Designing a minibinder for an ACT domain-containing protein

The surface this binder covers consists of one face of a helix and the neighbouring beta strands of an ACT domain-containing protein from Rhodospirillaceae. It mixes nonpolar side chains with histidines and exposed backbone. The binder, a helical protein of 91 residues, meets it mainly through its first and third helices. All structures and binding effects described here are predicted by computation, not measured.

Target sequence: MVLLEASTRRGFHEAVHDIAEAINAAGGWVVTHQFFSNRLASIAFELPARELAAFAAALGDLGVTLHQPVPDRGTEATEIAVQLSITFVQDGPDIRRDVPAFG

Starting binder sequence: SDEEEEEAIRLIKTLNNIAFYILLYAAYDDDEDGEVSLESLIERFKEKVKQVRKIKKTKEVKEKFKKLKDFIKRESGLNEEVADELLDIVR

Backbone model:
Amino acid sequence: MVLLEASTRRGFHEAVHDIAEAINAAGGWVVTHQFFSNRLASIAFELPARELAAFAAALGDLGVTLHQPVPDRGTEATEIAVQLSITFVQDGPDIRRDVPAFG
Amino acid sequence: SDEEEEEAIRLIKTLNNIAFYILLYAAYDDDEDGEVSLESLIERFKEKVKQVRKIKKTKEVKEKFKKLKDFIKRESGLNEEVADELLDIVR
């Protein structure tokens, strides 16, 4: 399991959608997600290990900043589990968050 | 063949992404006047399921398809009615 932490100024809807598309484009798929608050989410997914570096670069292009370098996985085709924790940085007032608390 | 199996697995992963987007849209939609409706997303999902069903069912394909069903069940808390509809389609 690879644990990644990131932050973004983008809204939840746009960011999660774009991240899921990037996972799929890297040959992966989403396993589950959780919102812990209106500022923190987690996405668990799988992708070929060799695609991890390109996926990390794609996140930067999407405005999602990783807080650590990704492991070098070379040419491994084996699917690996990744858990990506995302902090949604909000500076603007009056932004309605539509993230319900499940429970 | 291996090529057909790889295509089926890719389609199932695409279905997983479409299902995730459908459930997120149903649960968190603040932009209902967007360009894509929930009904049209579900129809896209249904058509992709038909495509997967045309491909020979290897053991690996059956296992991935079960994982898709498990994903929809796991994420059903986003919107139970929509999740049930998706599960009916993949039955």

Each candidate is made from the running best and compared with it. Swaps are always in the binder, and residues belong to the binder unless identified as the target's.

1. Problem: D30 has no steady target contact, K64 lies on target W29 and forms a salt bridge with target E79, and F71 rests on target V30 and V31. What does D30N+K64E+F71L do? Solution: It is predicted to be severely damaging, and no reliable complex emerges. Reversing a charge beside a glutamate and shrinking a nonpolar contact could both hurt, but their effects cannot be separated.

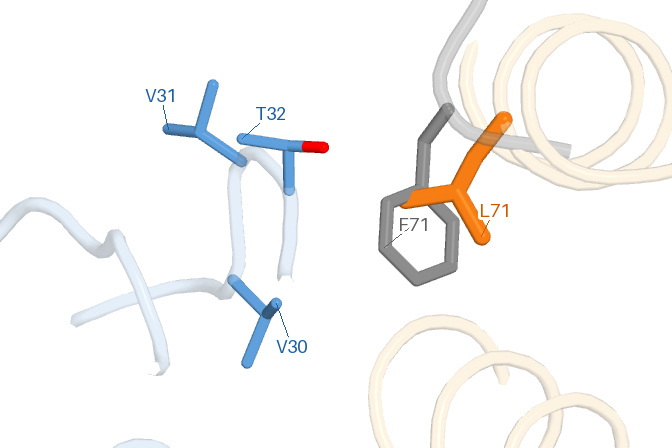
F71L is shown near target V30, V31 and T32, with the old side chain gray, the new one orange and target residues blue. In every panel, a dashed line is a polar contact in that particular model; the text follows the consensus of the predictions, so the two can differ.

2. Problem: A27, in the first helix, makes no lasting contact with the target. How does A27V fare? Solution: The swap is predicted to be damaging. Valine makes no steady contact either, so the interface offers no explanation; its branched side chain may suit the helix less well.

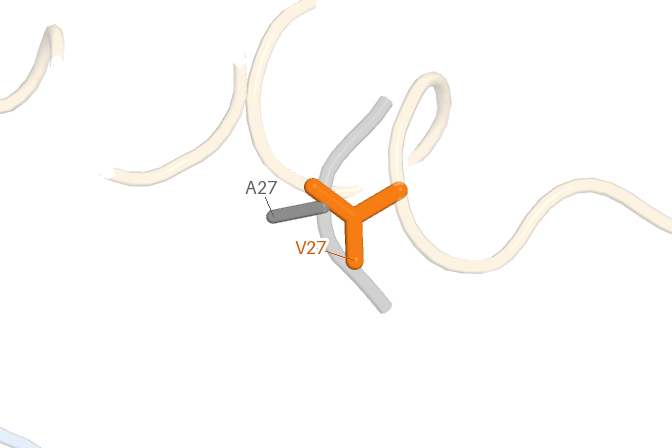
A27V is shown with no target residue close enough to draw.

3. Problem: Y21 leans against H17 on the target helix. What follows from Y21Q? Solution: This candidate is predicted to be tolerated, with essentially no change, and the running best stays. Glutamine still touches target H17 and hydrogen-bonds to it and to target E21. Polar contacts apparently compensate for the lost ring.

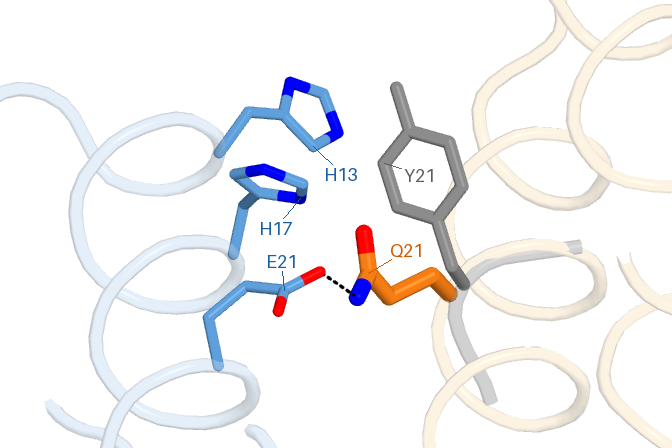
Y21Q appears with target H13, H17 and E21.

4. Problem: F20 sits among target V16, A20, V30 and H33. What is the effect of F20A? Solution: Alanine here is predicted to be damaging. It reaches only target V30, and although I12 settles onto target W29, K64 loses its salt bridge. The ring probably fills a largely nonpolar space between helix and strand that a methyl group leaves empty.

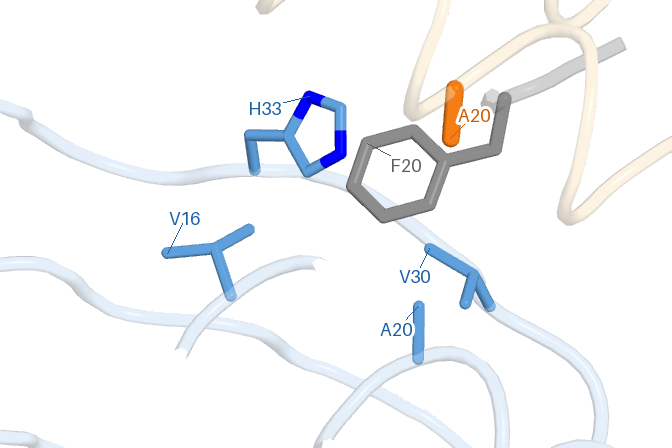
F20A is drawn among target V16, A20, V30 and H33.

5. Problem: D31, in the loop after the first helix, has no stable partner on the target. What does D31F change? Solution: The swap is predicted to be advantageous and is carried into a new running best. Phenylalanine lies against target H13, probably covering surface that the short, charged aspartate could not.

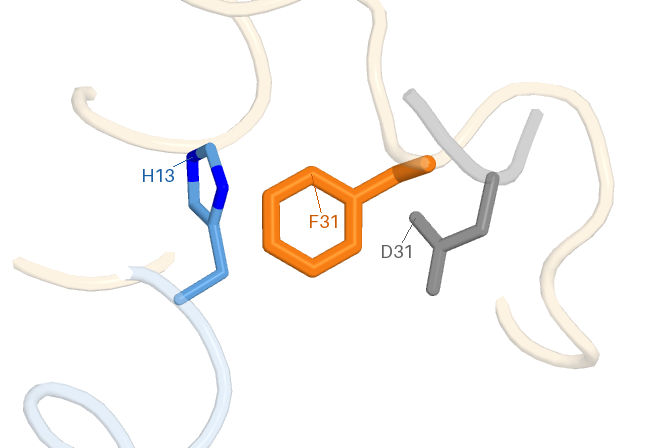
D31F is shown beside target H13.

6. Problem: I12, in the first helix, only grazes target W29. How does I12A compare? Solution: It is predicted to be severely damaging. Alanine grazes the same ring, while K13 loses a backbone hydrogen bond to target N24 and K64 loses its salt bridge to target E79. The direct contact explains little; isoleucine may instead support the binder's own fold.

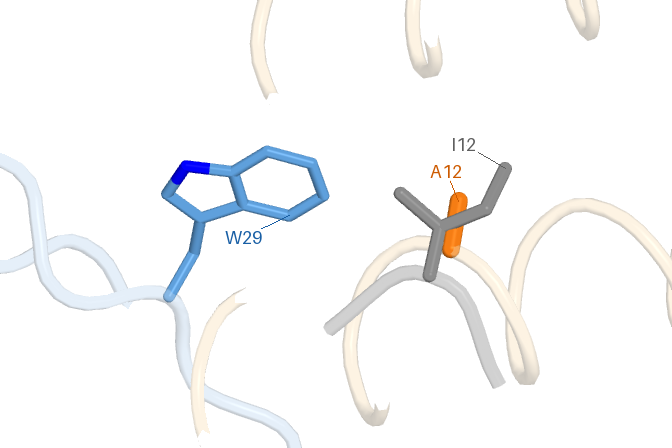
I12A appears next to target W29.

7. Problem: In the running best, D30 now hydrogen-bonds to target H13. What happens with D30E? Solution: Lengthening the side chain is predicted to be damaging. Glutamate touches the histidine without the hydrogen bond, while Y21 gains contact with target E21. With charge unchanged, the likely issue is where the carboxylate lands.

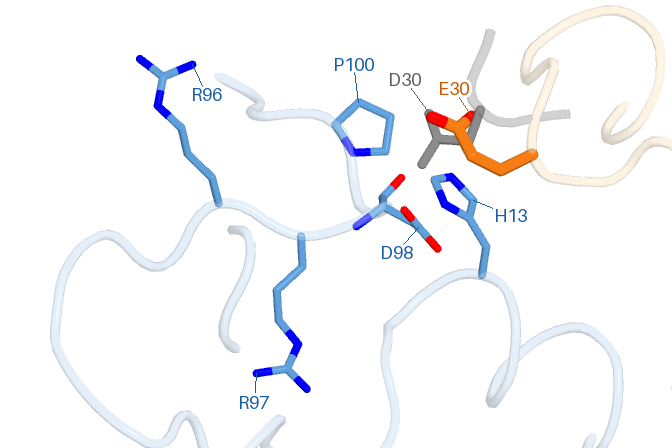
D30E is drawn with target H13, R96, R97, D98 and P100.

8. Problem: The loop residue Y28 rests on target H13 and F35. What comes of Y28M? Solution: Methionine is predicted to be highly damaging. It touches target F12 and H13 but leaves target F35. L24 and E75 gain contacts, and K13 loses its backbone bond to target N24. A flexible chain probably replaces a flat ring poorly among these aromatic neighbours.

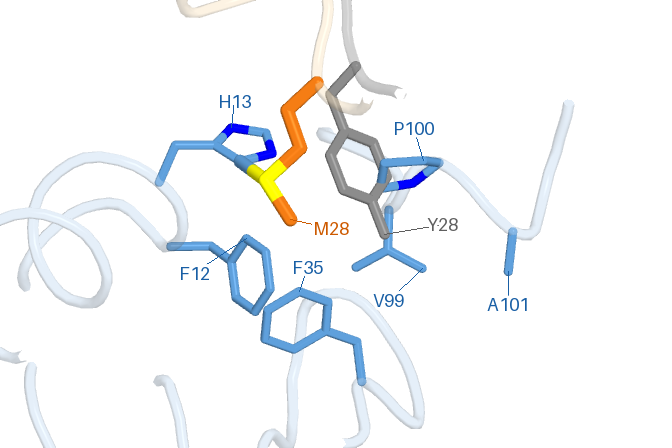
Y28M is shown with target F12, H13, F35, V99, P100 and A101.

9. Problem: K13 hydrogen-bonds to target N24 and G27, lies along target W29 and pairs with target E79. Y28 touches target H13 and F35, and D30 bonds to target H13. How does K13L+Y28L+D30R fare? Solution: The combination is predicted to be severely damaging, leaving the binder without a dependable placement. Leucine cannot form lysine's salt bridge, and the loop gives up a ring and an acid, so several causes are plausible.

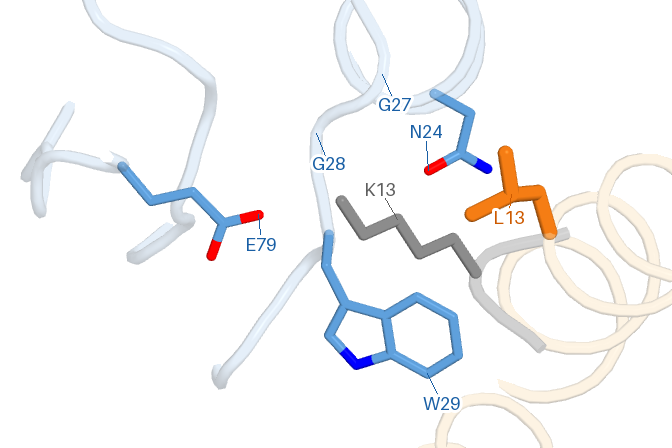
K13L appears with target N24, G27, G28, W29 and E79.

10. Problem: L24, in the first helix, contacts target F35. What does L24H do? Solution: This swap is predicted to be damaging, even though histidine touches target F12, V16 and F35 and hydrogen-bonds to target H13. Burying a polar ring among nonpolar groups may cost more than the added contacts return.

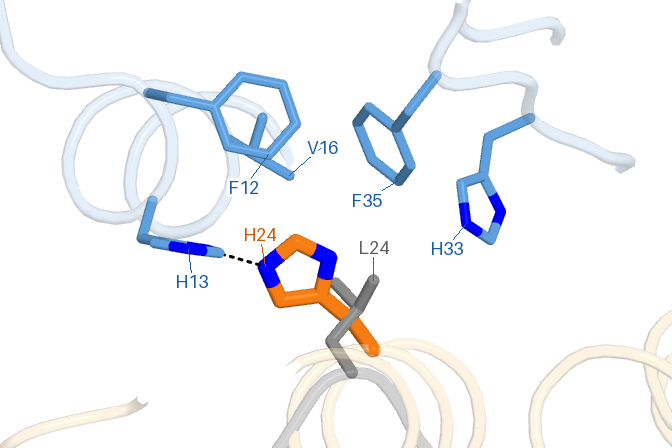
L24H is drawn among target F12, H13, V16, H33 and F35.

11. Problem: I12 brushes target W29, Y28 meets target H13 and F35, and F31 lies on target H13. What follows from I12S+Y28H+F31Y? Solution: Together they are predicted to be highly damaging, and the model finds no convincing arrangement. The result agrees with the earlier single swaps at positions 12 and 28, though it singles out none of these changes.

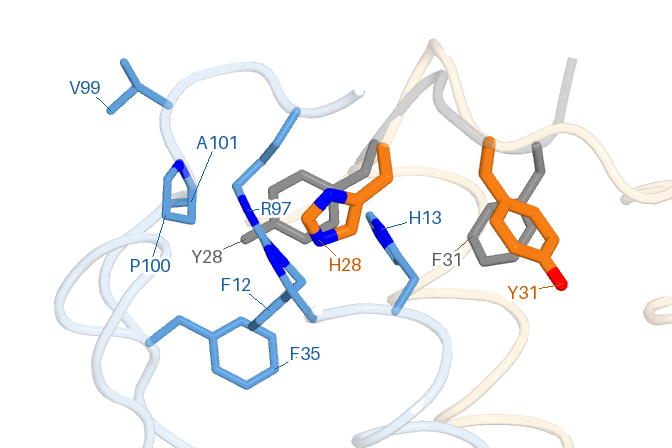
F31Y and Y28H are laid onto the earlier design's pose, near target F12, H13, F35, R97, V99, P100 and A101.

12. Problem: K13 and K64 each touch target W29 and pair with target E79. N16 also touches that tryptophan and hydrogen-bonds to the backbone of target V30. How does K13L+N16M+K64Y compare? Solution: This candidate is predicted to be severely damaging, with no trustworthy binding position. It removes both charges facing target E79 and the amide at the strand edge, which extra nonpolar bulk presumably cannot replace.

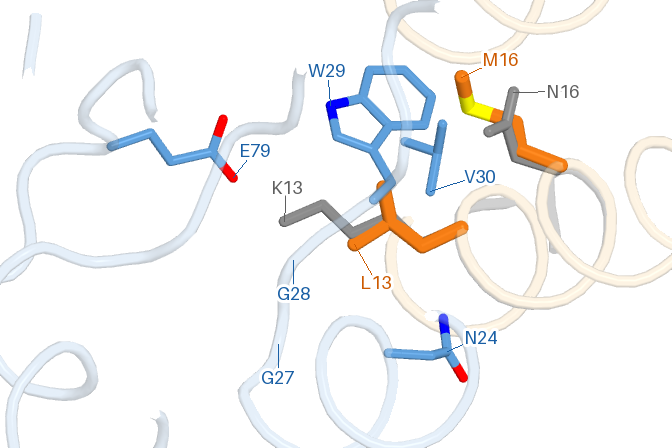
K13L and N16M are overlaid on the earlier design's pose, with target N24, G27, G28, W29, V30 and E79.

13. Problem: N16 bonds to the backbone of target V30, D30 bonds to target H13, and K64 contacts target W29 and E79. What is the effect of N16Q+D30N+K64I? Solution: The set is predicted to be very damaging, and the complex cannot be modelled with confidence. A longer amide may miss the backbone, but the two lost charges could matter as well.

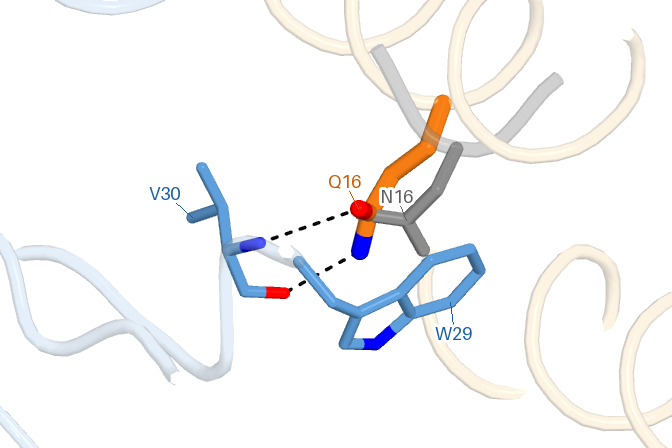
N16Q is shown beside target W29 and V30.

14. Problem: L24 touches target F35, K67 lies on target W29, and E80, in the fourth helix, has no steady target contact. What comes of L24V+K67R+E80P? Solution: The trio is predicted to be strongly advantageous and becomes the running best. The binder shifts: V24 meets target F12, R67 stays on target W29 and adds a salt bridge to target E46, and P80 remains out of contact. T14 now touches and hydrogen-bonds to target N24. K13 loses its bond to that residue, K64 loses its salt bridge, and F31 leaves target H13. The new ion pair and altered seating may both help, but no swap can be credited alone.

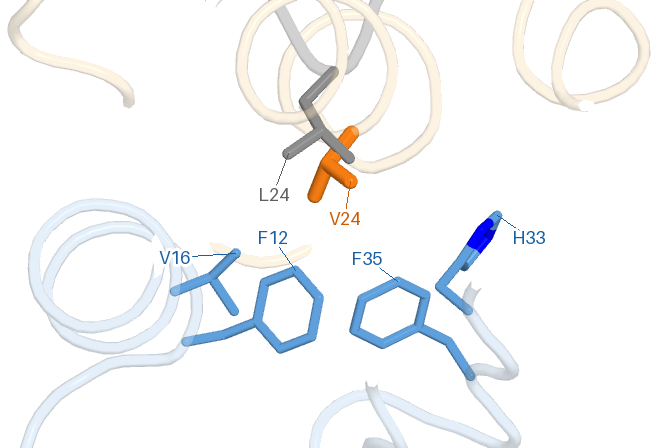
L24V appears with target F12, V16, H33 and F35.

15. Problem: N17 now touches target W29 and hydrogen-bonds to target N24 and the backbone of target G28 and V30. F20 sits among target V16, A20, V30 and I43, while D29 skims target H13. How does N17H+F20I+D29H fare? Solution: It is predicted to be severely damaging, yielding no credible complex. Histidine probably cannot reproduce the amide's bonding pattern, and isoleucine may underfill the space; neither explanation is tested separately.

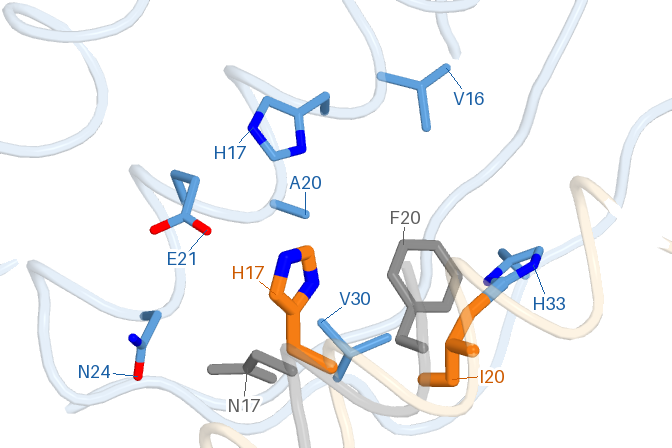
N17H and F20I are drawn with target V16, H17, A20, E21, N24, V30 and H33.

16. Problem: L78 rests on target H33, whereas G77 and L86 lack steady target contacts. What does G77A+L78G+L86M do? Solution: These swaps are predicted to be damaging. None of the new residues holds a target contact, although F20 gains target F35 and V24 gains target H33. Losing leucine's cover over the histidine is a plausible cause, as is a changed fold.

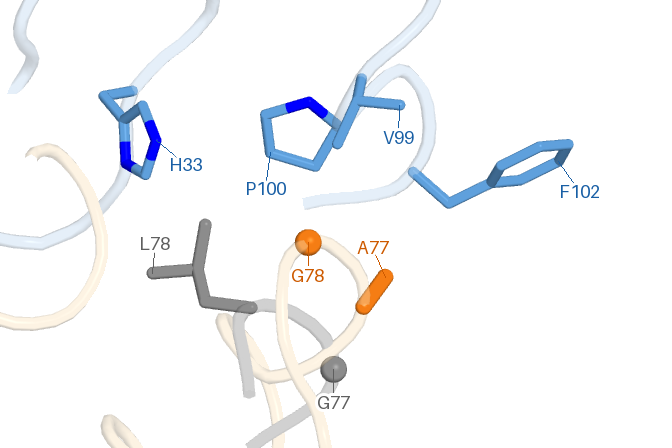
L78G and G77A are shown near target H33, V99, P100 and F102.

17. Problem: F31 now contacts target F12, S37 and N38. E32 lies against target G11 and F12, bonding to the latter's backbone, and E75 hydrogen-bonds to target T32 and H33. What follows from F31Y+E32N+E75D? Solution: The candidate is predicted to be highly damaging. Y31 has no steady contact, N32 merely brushes target H13, and D75 keeps target H33 but loses target T32. Binder E35 also approaches the like-charged target E14. A loosened loop and a shorter acid probably share the cost.

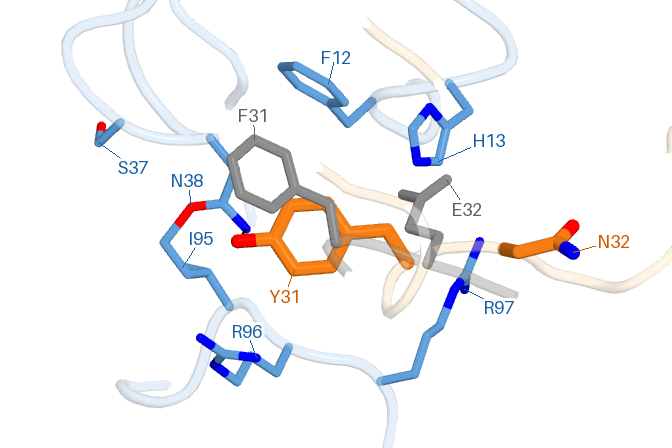
F31Y and E32N appear with target F12, H13, S37, N38, I95, R96 and R97.

18. Problem: N16 touches target W29 and bonds to the backbone of target V30, Y21 leans on target H17, and Y25 on target H13. How does N16H+Y21F+Y25E compare? Solution: The combination is predicted to be severely damaging. H16 keeps the backbone bond, F21 extends to target A20 and E21, and E25 hydrogen-bonds to target H13. However, T14, N17 and F71 lose close packing against target N24, W29 and V30, respectively. The local gains may come at the expense of the wider fit.

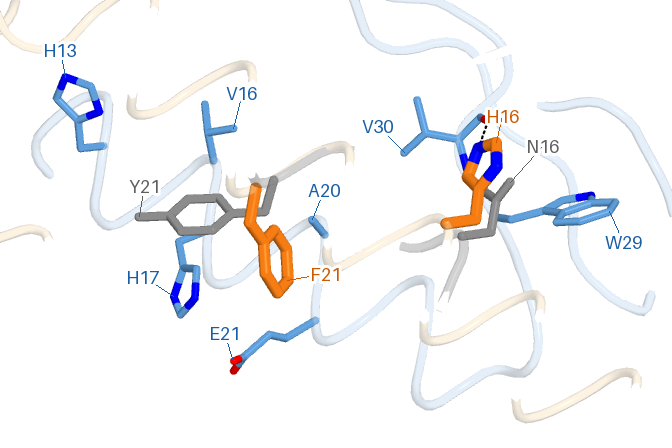
Y21F and N16H are drawn with target H13, V16, H17, A20, E21, W29 and V30.

The overall best is candidate 14, which carries L24V+D31F+K67R+E80P. It is predicted to be strongly advantageous over the starting design, and its interface is modelled with confidence.

Final binder sequence: SDEEEEEAIRLIKTLNNIAFYILVYAAYDDFEDGEVSLESLIERFKEKVKQVRKIKKTKEVKEKFKRLKDFIKRESGLNPEVADELLDIVR

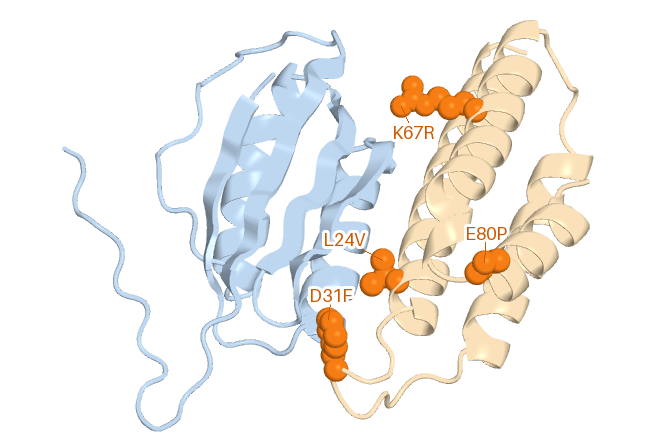
The whole final complex shows the target in pale blue, the binder in pale orange and the side chains that differ from the start as orange spheres.

The predictions favor a nonpolar centre bordered by well-placed polar groups. At the centre, they favor a large ring at binder position 20, between the target's helix and strand, with F71 and L78 covering that strand. In the loop, aromatic Y28 and F31 gather around target F12. Position 24 is best served by a nonpolar side chain, valine in the final design, while position 21 accepts tyrosine or glutamine.

At the border, the favored design places the short amides N16 and N17 against exposed target backbone, T14 against target N24, and E75 against target T32 and H33. Long, positive side chains at 13, 64 and 67 flank target W29, with K13 reaching target E79 and R67 reaching target E46. Support for these choices comes from modelled contacts and combined swaps, so their individual worth is less certain.

The predictions argue against shrinking I12 or F20, removing the ring at 28, placing histidine at 24 or valine at 27, and lengthening D30. They also caution against stripping positive charge from around target W29, and against assuming that added contacts mean a better fit.